A phenylalanine on a loop of the target, a ChrR-like cupin domain-containing protein, lay against several side chains from CDR2 of the starting binder, a 120-residue nanobody. The nanobody's CDR3 reached a separate, largely aromatic patch. All structures and outcomes described here came from computation, and none was measured in an experiment.

Target sequence: MSELINESVILLAEKLQLPERVFNIDELPWVPFTENHSCHFKPLRFDLNTGTWIYLFKIKSNQVLGKHRHTGGSVIGYNIQGKWRYEGRNWAAVPGTFVFEPPGDIHTLFTEDEEVVTLFILSGALQYFDEDNKIVGQDDIYTVLQKYREFCERNGVELREDLVY

Starting nanobody: QVQLQESGGGLVQPGGSLRLSCAASGSSRSPQVMGWYRQDPGKGRELVALIFSSGEKNYAGSVKGRFTISRDNAKNTVYLEMSSLKPEDTAVYYCNAIRFASSWSDGEFWGQGTQVTVSS

Co-folded model of the target and the binder:
Amino acid sequence: MSELINESVILLAEKLQLPERVFNIDELPWVPFTENHSCHFKPLRFDLNTGTWIYLFKIKSNQVLGKHRHTGGSVIGYNIQGKWRYEGRNWAAVPGTFVFEPPGDIHTLFTEDEEVVTLFILSGALQYFDEDNKIVGQDDIYTVLQKYREFCERNGVELREDLVY
Amino acid sequence: QVQLQESGGGLVQPGGSLRLSCAASGSSRSPQVMGWYRQDPGKGRELVALIFSSGEKNYAGSVKGRFTISRDNAKNTVYLEMSSLKPEDTAVYYCNAIRFASSWSDGEFWGQGTQVTVSS
Repeated sequence: MSELINESVILLAEKLQLPERVFNIDELPWVPFTENHSCHFKPLRFDLNTGTWIYLFKIKSNQVLGKHRHTGGSVIGYNIQGKWRYEGRNWAAVPGTFVFEPPGDIHTLFTEDEEVVTLFILSGALQYFDEDNKIVGQDDIYTVLQKYREFCERNGVELREDLVY
Repeated sequence: QVQLQESGGGLVQPGGSLRLSCAASGSSRSPQVMGWYRQDPGKGRELVALIFSSGEKNYAGSVKGRFTISRDNAKNTVYLEMSSLKPEDTAVYYCNAIRFASSWSDGEFWGQGTQVTVSS
């Protein structure tokens, strides 16, 4: 019986690969994303090598998240709670909806009478636009990590470094 | 800084009509989104209608077919034409505007509200 992969390669991979991470999301805080607290996130993972991050994103009812896009690749979303829509689209995200967004898609998100919680996997920059379609601001893995770190300092909460790699 | 002033509320009988207006001042630029929300006593605010700068509109199911939202971008004013009014439409109606901004937290503004009462 021949082996497909040498055992020493398997052991080397196990020694050098990033460790698994398993936790209950109840261990993690809801961090304000916006200064007016209309949106919060719960950080799940920051991959600094790719600029990809994963969070739960919570949006209060009756909110409009103004015109924006994501530049770093496709966005993956899975809606957990509530309902959200994009301006000009004929679909809505309800609990259980899986969303794939191509990179560079420009949209405006809004919520109706329910609070929304959605898992998002994001890369690159979240860019904001003015009425002349000029880029006037952005967020990315660094600004999201900064929000998390500042929240932890301000509130005496331990920053989970094992979410960052 | 955007300031919003509502007008046009009042007392009306069931089946009647009202026109609400909301003028935005304090900026030369049109808001990205304008809209109307309403609040019953003892409840949270609910969306009534939105109109985007593109002209696209969204209505709550309870008012669709009876209410019409429109805007005049030159005047930075949004209107809500309400017809076939029911007692259930009684509420304080709030104007809302979202301007284009460098972050989501910078751009949302609310008016003081105008009372609409539908009763015989």

Residues are numbered sequentially along each chain, without an antibody numbering scheme. Edits always refer to the binder.

## Variant 1: N58Y

N58Y, in CDR2, scored above the starting design and was carried forward. The asparagine had touched target F110 and hydrogen-bonded to target E112. Tyrosine kept both interactions and also lay against target R85 and E112, suggesting that its ring covered more surface while its hydroxyl preserved the polar link.

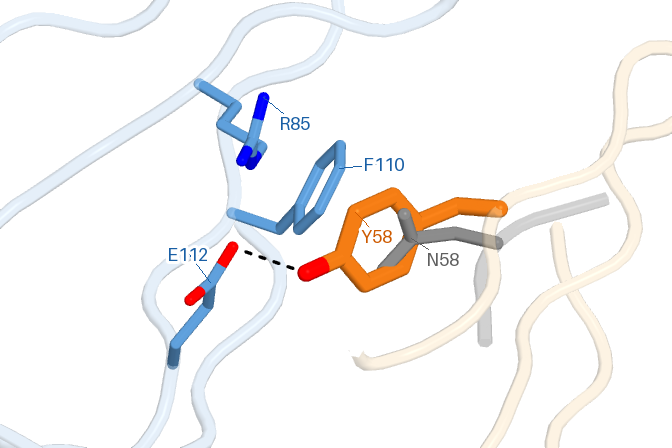
N58Y is shown with target R85, F110 and E112, with the old side chain in gray, the new one in orange and target residues in blue. Only one of the repeated predictions is pictured each time, with dashes for its possible hydrogen bonds; some don't hold up in repeat predictions, and the text doesn't count them.

## Variant 2: F52L

With F52L, also in CDR2, the design scored far below the best design so far. The phenylalanine had rested against target E87, T108 and F110, whereas the leucine variant could not be placed reliably on the target. A flat ring may fit here in a way that a branched side chain cannot.

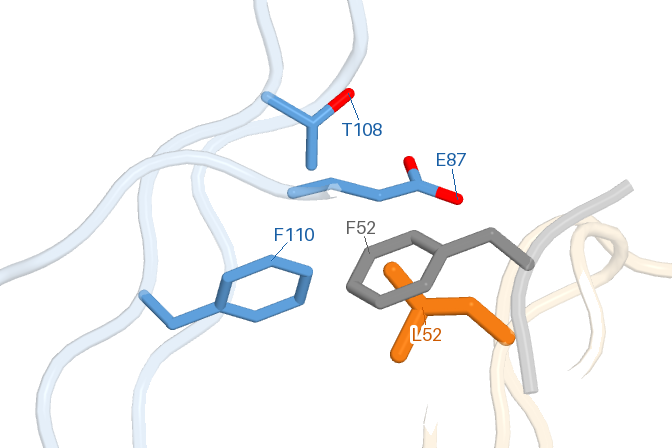
F52L is shown with target E87, T108 and F110.

## Variant 3: S54V

The CDR2 edit S54V was predicted to weaken binding. Serine had hydrogen-bonded to target E87, which valine only grazed. Leaving that carboxylate without its hydroxyl partner was the likely cost.

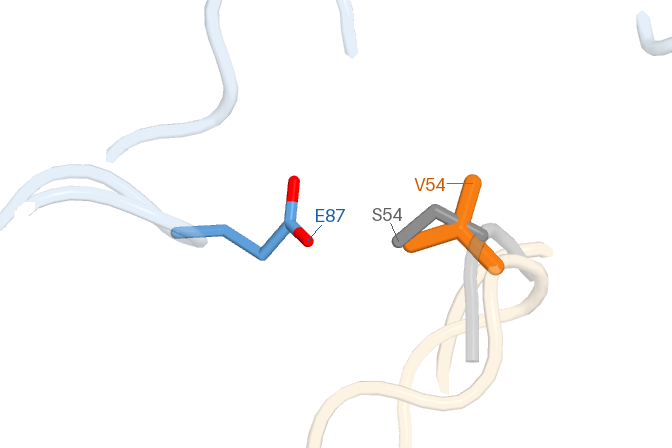
S54V is shown with target E87.

## Variant 4: S102G

S102G, in CDR3, left the score essentially unchanged and was not kept. Serine had touched target V136, while glycine merely brushed target T34 and Y128. Binder F100 took up contact with V136 as other contacts rearranged, which may have offset the loss.

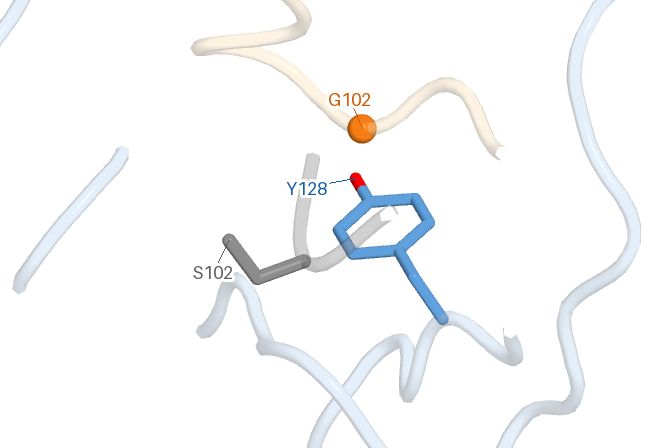
S102G is shown with target Y128, with the old binder laid onto the new pose.

## Variant 5: S105Y

The variant carrying S105Y in CDR3 scored below the best design so far. Tyrosine retained the serine's contacts with target T34 and N36 and extended to S38 and L65. However, binder Q32 lost its contact and backbone hydrogen bond with target K67, so the bulky ring may have gained surface at the expense of the fit elsewhere.

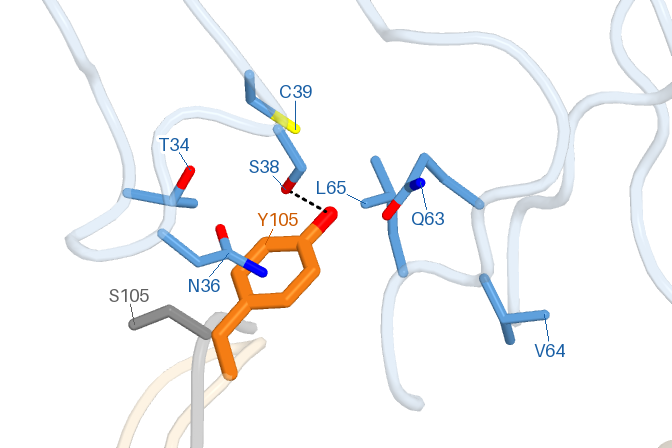
S105Y is shown with target residues including T34, N36, S38 and L65.

## Variant 6: F52Y

F52Y lowered the score sharply. It added only a hydroxyl to the ring that had met target E87, T108 and F110, yet no dependable pose emerged. Together with the leucine result, this suggested a close fit that tolerated neither a different shape nor an added polar tip.

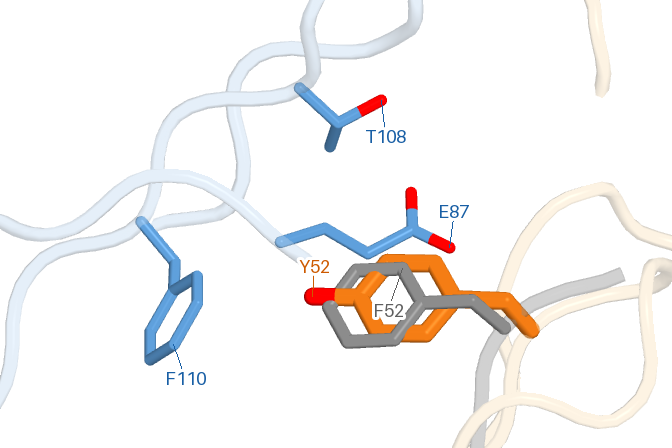
F52Y is shown with target E87, T108 and F110.

## Variant 7: F52H, F100Y and S105R

Combining F52H in CDR2 with F100Y and S105R in CDR3 gave much weaker predicted binding. Beforehand, binder F52 had met target E87, T108 and F110, binder F100 had met F129, D130 and E131, and binder S105 had met T34 and N36. The variant's position on the target was uncertain. Losing F52 might have been enough, but the edits could not be separated.

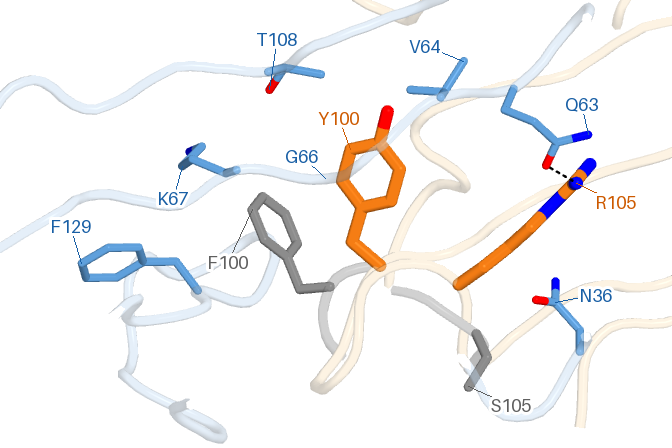
F100Y and S105R are shown with target residues including N36, K67, T108 and F129.

## Variant 8: W104L, S105D and D106T

The CDR3 edits W104L, S105D and D106T together scored far above the best design so far, and all were carried forward. Leucine occupied the tryptophan's place among target F33, F57, L65, H68 and Y128 and kept a backbone hydrogen bond with G66, though it no longer reached L126. Aspartate stayed against target T34 and N36 and added hydrogen bonds to the backbone of E35 and N36. Threonine touched target L65, whereas the former D106 had no consistent partner.

Binder Q32 meanwhile moved from target G66 and K67 to E131. A smaller hydrophobic anchor with better-engaged neighbours may have seated the loop more comfortably, but no single edit could be credited.

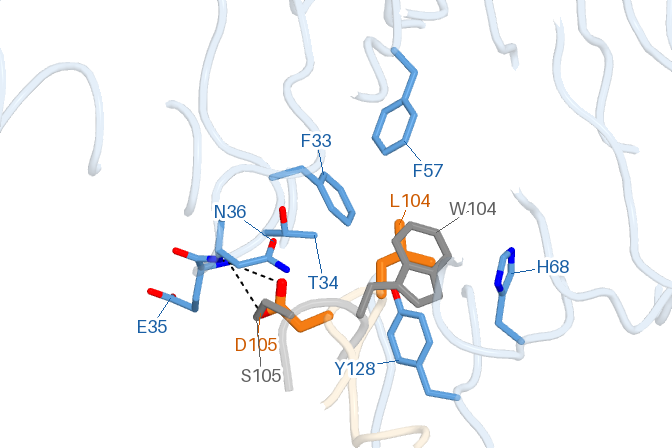
W104L and S105D are shown with target F33, T34, E35, N36, F57, H68 and Y128.

## Variant 9: L50F, Y58F and L104E

L50F and Y58F in CDR2, made with L104E in CDR3, were predicted to make the design bind far more weakly. Position 50 still touched target F110. So did position 58, but without its hydroxyl it lost the hydrogen bond to target E112, along with contact with R85. Glutamate at 104 left the aromatic patch for a salt bridge with target K147, and the pose shifted. A charge probably suited that patch poorly, although the other edits may have contributed.

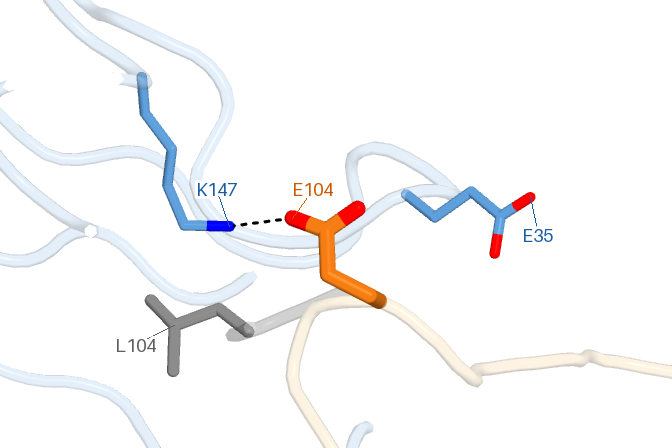
L104E is shown with target E35 and K147, with the old binder laid onto the new pose.

## Variant 10: R99D, S102I and D105Y

A large drop in score followed the CDR3 edits R99D, S102I and D105Y. Arginine had formed a salt bridge with target E131, while aspartate, carrying the same charge as that glutamate, found no lasting contact. Isoleucine touched target V136 as serine had. Tyrosine stayed beside target T34 and N36 but lost the backbone hydrogen bonds. Either polar loss could have mattered, as could binder F100 leaving target K67 and T108.

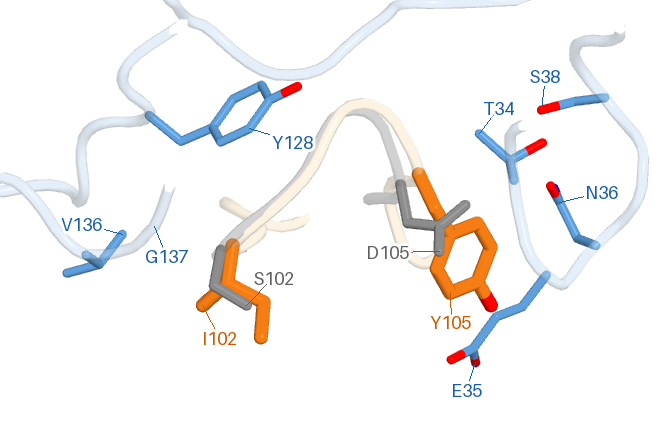
D105Y and S102I are shown with target residues including T34, E35, N36 and V136.

## Variant 11: F52L, S102D and D105G

The design with F52L, S102D and D105G scored far below the best design so far. The edits replaced the ring against target E87 and F110, the serine against V136 and the aspartate bonded to the E35 and N36 backbone. No trustworthy pose resulted. Because F52L alone had done the same to an earlier design, little could be learned about the other edits.

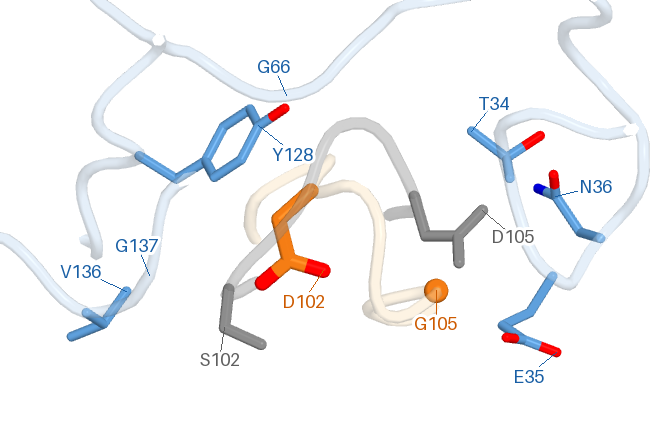
D105G and S102D are shown with target residues including T34, E35, N36 and V136, with the variant laid onto the earlier design's pose.

## Variant 12: A101F, S102N and S103T

Predicted binding weakened with A101F, S102N and S103T in CDR3. Positions 101 and 103 had only skimmed the target. Phenylalanine now met target T34, L65, G66 and Y128, while threonine met F33, T34 and Y128 and hydrogen-bonded to D139, K147 and the E35 backbone. Position 102 exchanged target V136 for Y128.

The pose shifted, however, separating binder F100 from target K67 and T108, and binder L104 from target F33. The added bulk seemed to have displaced contacts worth more than those it created.

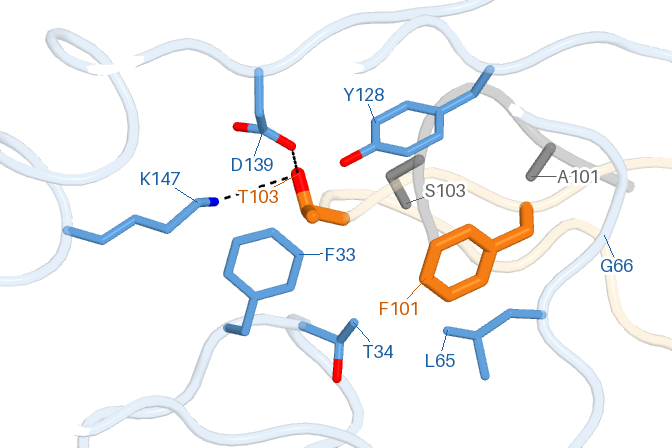
S103T and A101F are shown with target F33, T34, L65, G66, Y128, D139 and K147.

## Variant 13: F100L

On its own, F100L in CDR3 scored far below the best design so far. Phenylalanine had lain against target K67 and T108, but leucine settled by D130 and V136. The pose moved, and binder L104 lost target F33 and F57. The ring therefore appeared to help position the rest of the loop.

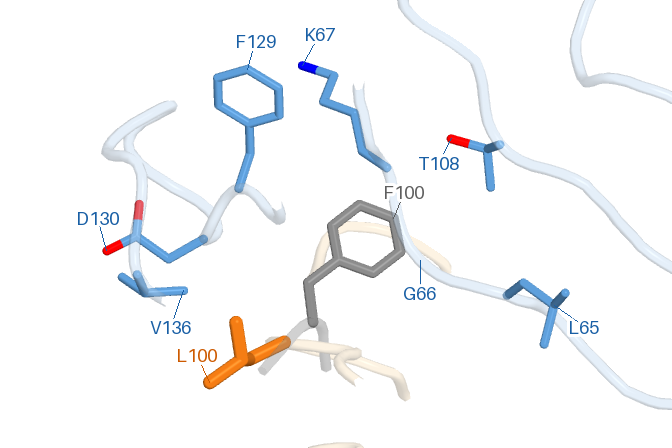
F100L is shown with target residues including K67, T108, D130 and V136.

## Variant 14: L104G

L104G was predicted to weaken binding greatly. Leucine had nestled among target F33, F57, L65, H68 and Y128, whereas glycine made only glancing contact with G66 and Y128. Binder D105 also lost its hydrogen bond to the target N36 backbone. Removing the side chain probably left the hydrophobic patch unfilled and the loop looser.

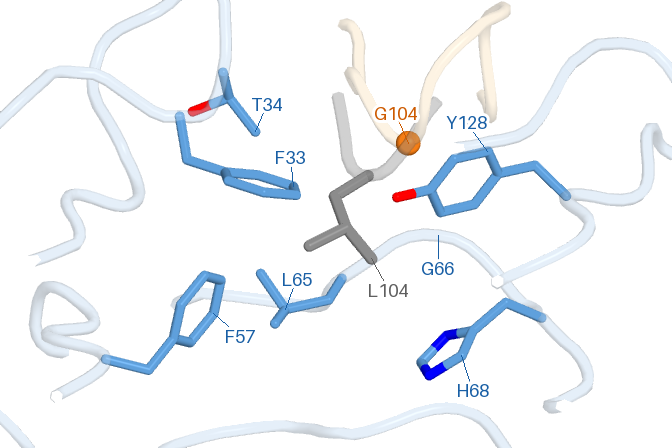
L104G is shown with target residues including F33, F57, L65, G66, H68 and Y128.

## Variant 15: E56W

With E56W in CDR2, the nanobody was predicted to bind more tightly, and the edit was kept. Glutamate had lain against target E87 and G88, placing like charges close together. Tryptophan kept those contacts and reached target F110, while binder T106 gained a hydrogen bond to the target V64 backbone. Both charge relief and added aromatic contact plausibly helped.

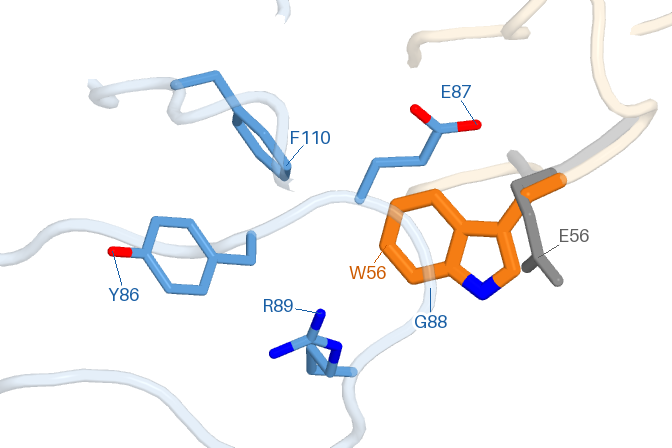
E56W is shown with target residues including E87, G88 and F110.

## Final design

The best design overall carried E56W, N58Y, W104L, S105D and D106T. It scored far above the starting nanobody, and its interface was predicted with confidence.

Final nanobody: QVQLQESGGGLVQPGGSLRLSCAASGSSRSPQVMGWYRQDPGKGRELVALIFSSGWKYYAGSVKGRFTISRDNAKNTVYLEMSSLKPEDTAVYYCNAIRFASSLDTGEFWGQGTQVTVSS

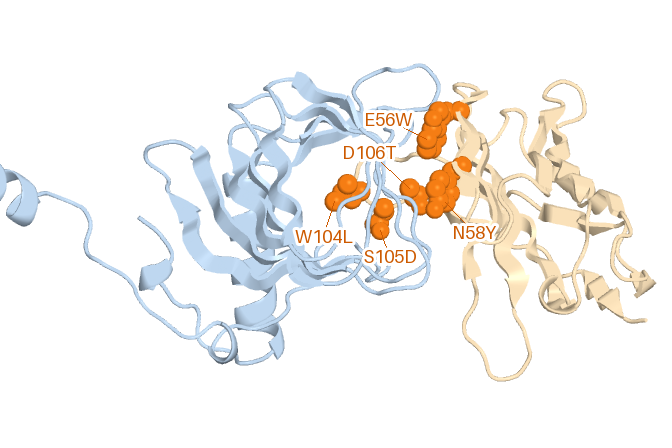
The final complex is shown with the target in pale blue, the binder in pale orange and side chains that differ from the start as orange spheres.

## What the predictions favored

Around target F110 and E87, the predictions favored an aromatic CDR2: phenylalanine at 52, tryptophan at 56 and tyrosine at 58, whose hydroxyl could bond to target R85 and E112. Serine at 54 supplied a hydrogen bond to E87.

In CDR3, they favored phenylalanine at 100 against target K67 and T108, and a hydrophobic side chain at 104, leucine in the best design, among target F33, F57, H68 and Y128. Arginine at 99 paired with target E131, and aspartate at 105 and threonine at 106 bonded to the target backbone, although none of these was tested alone.

The predictions argued against replacing F52, F100 or the hydroxyl at 54, and against glycine at 104 or tyrosine at 105. Combined edits also cautioned, less firmly, against negative charge at 99 or 104 and extra bulk at 101 to 103. Added contacts tended to help only when the main anchors stayed in place.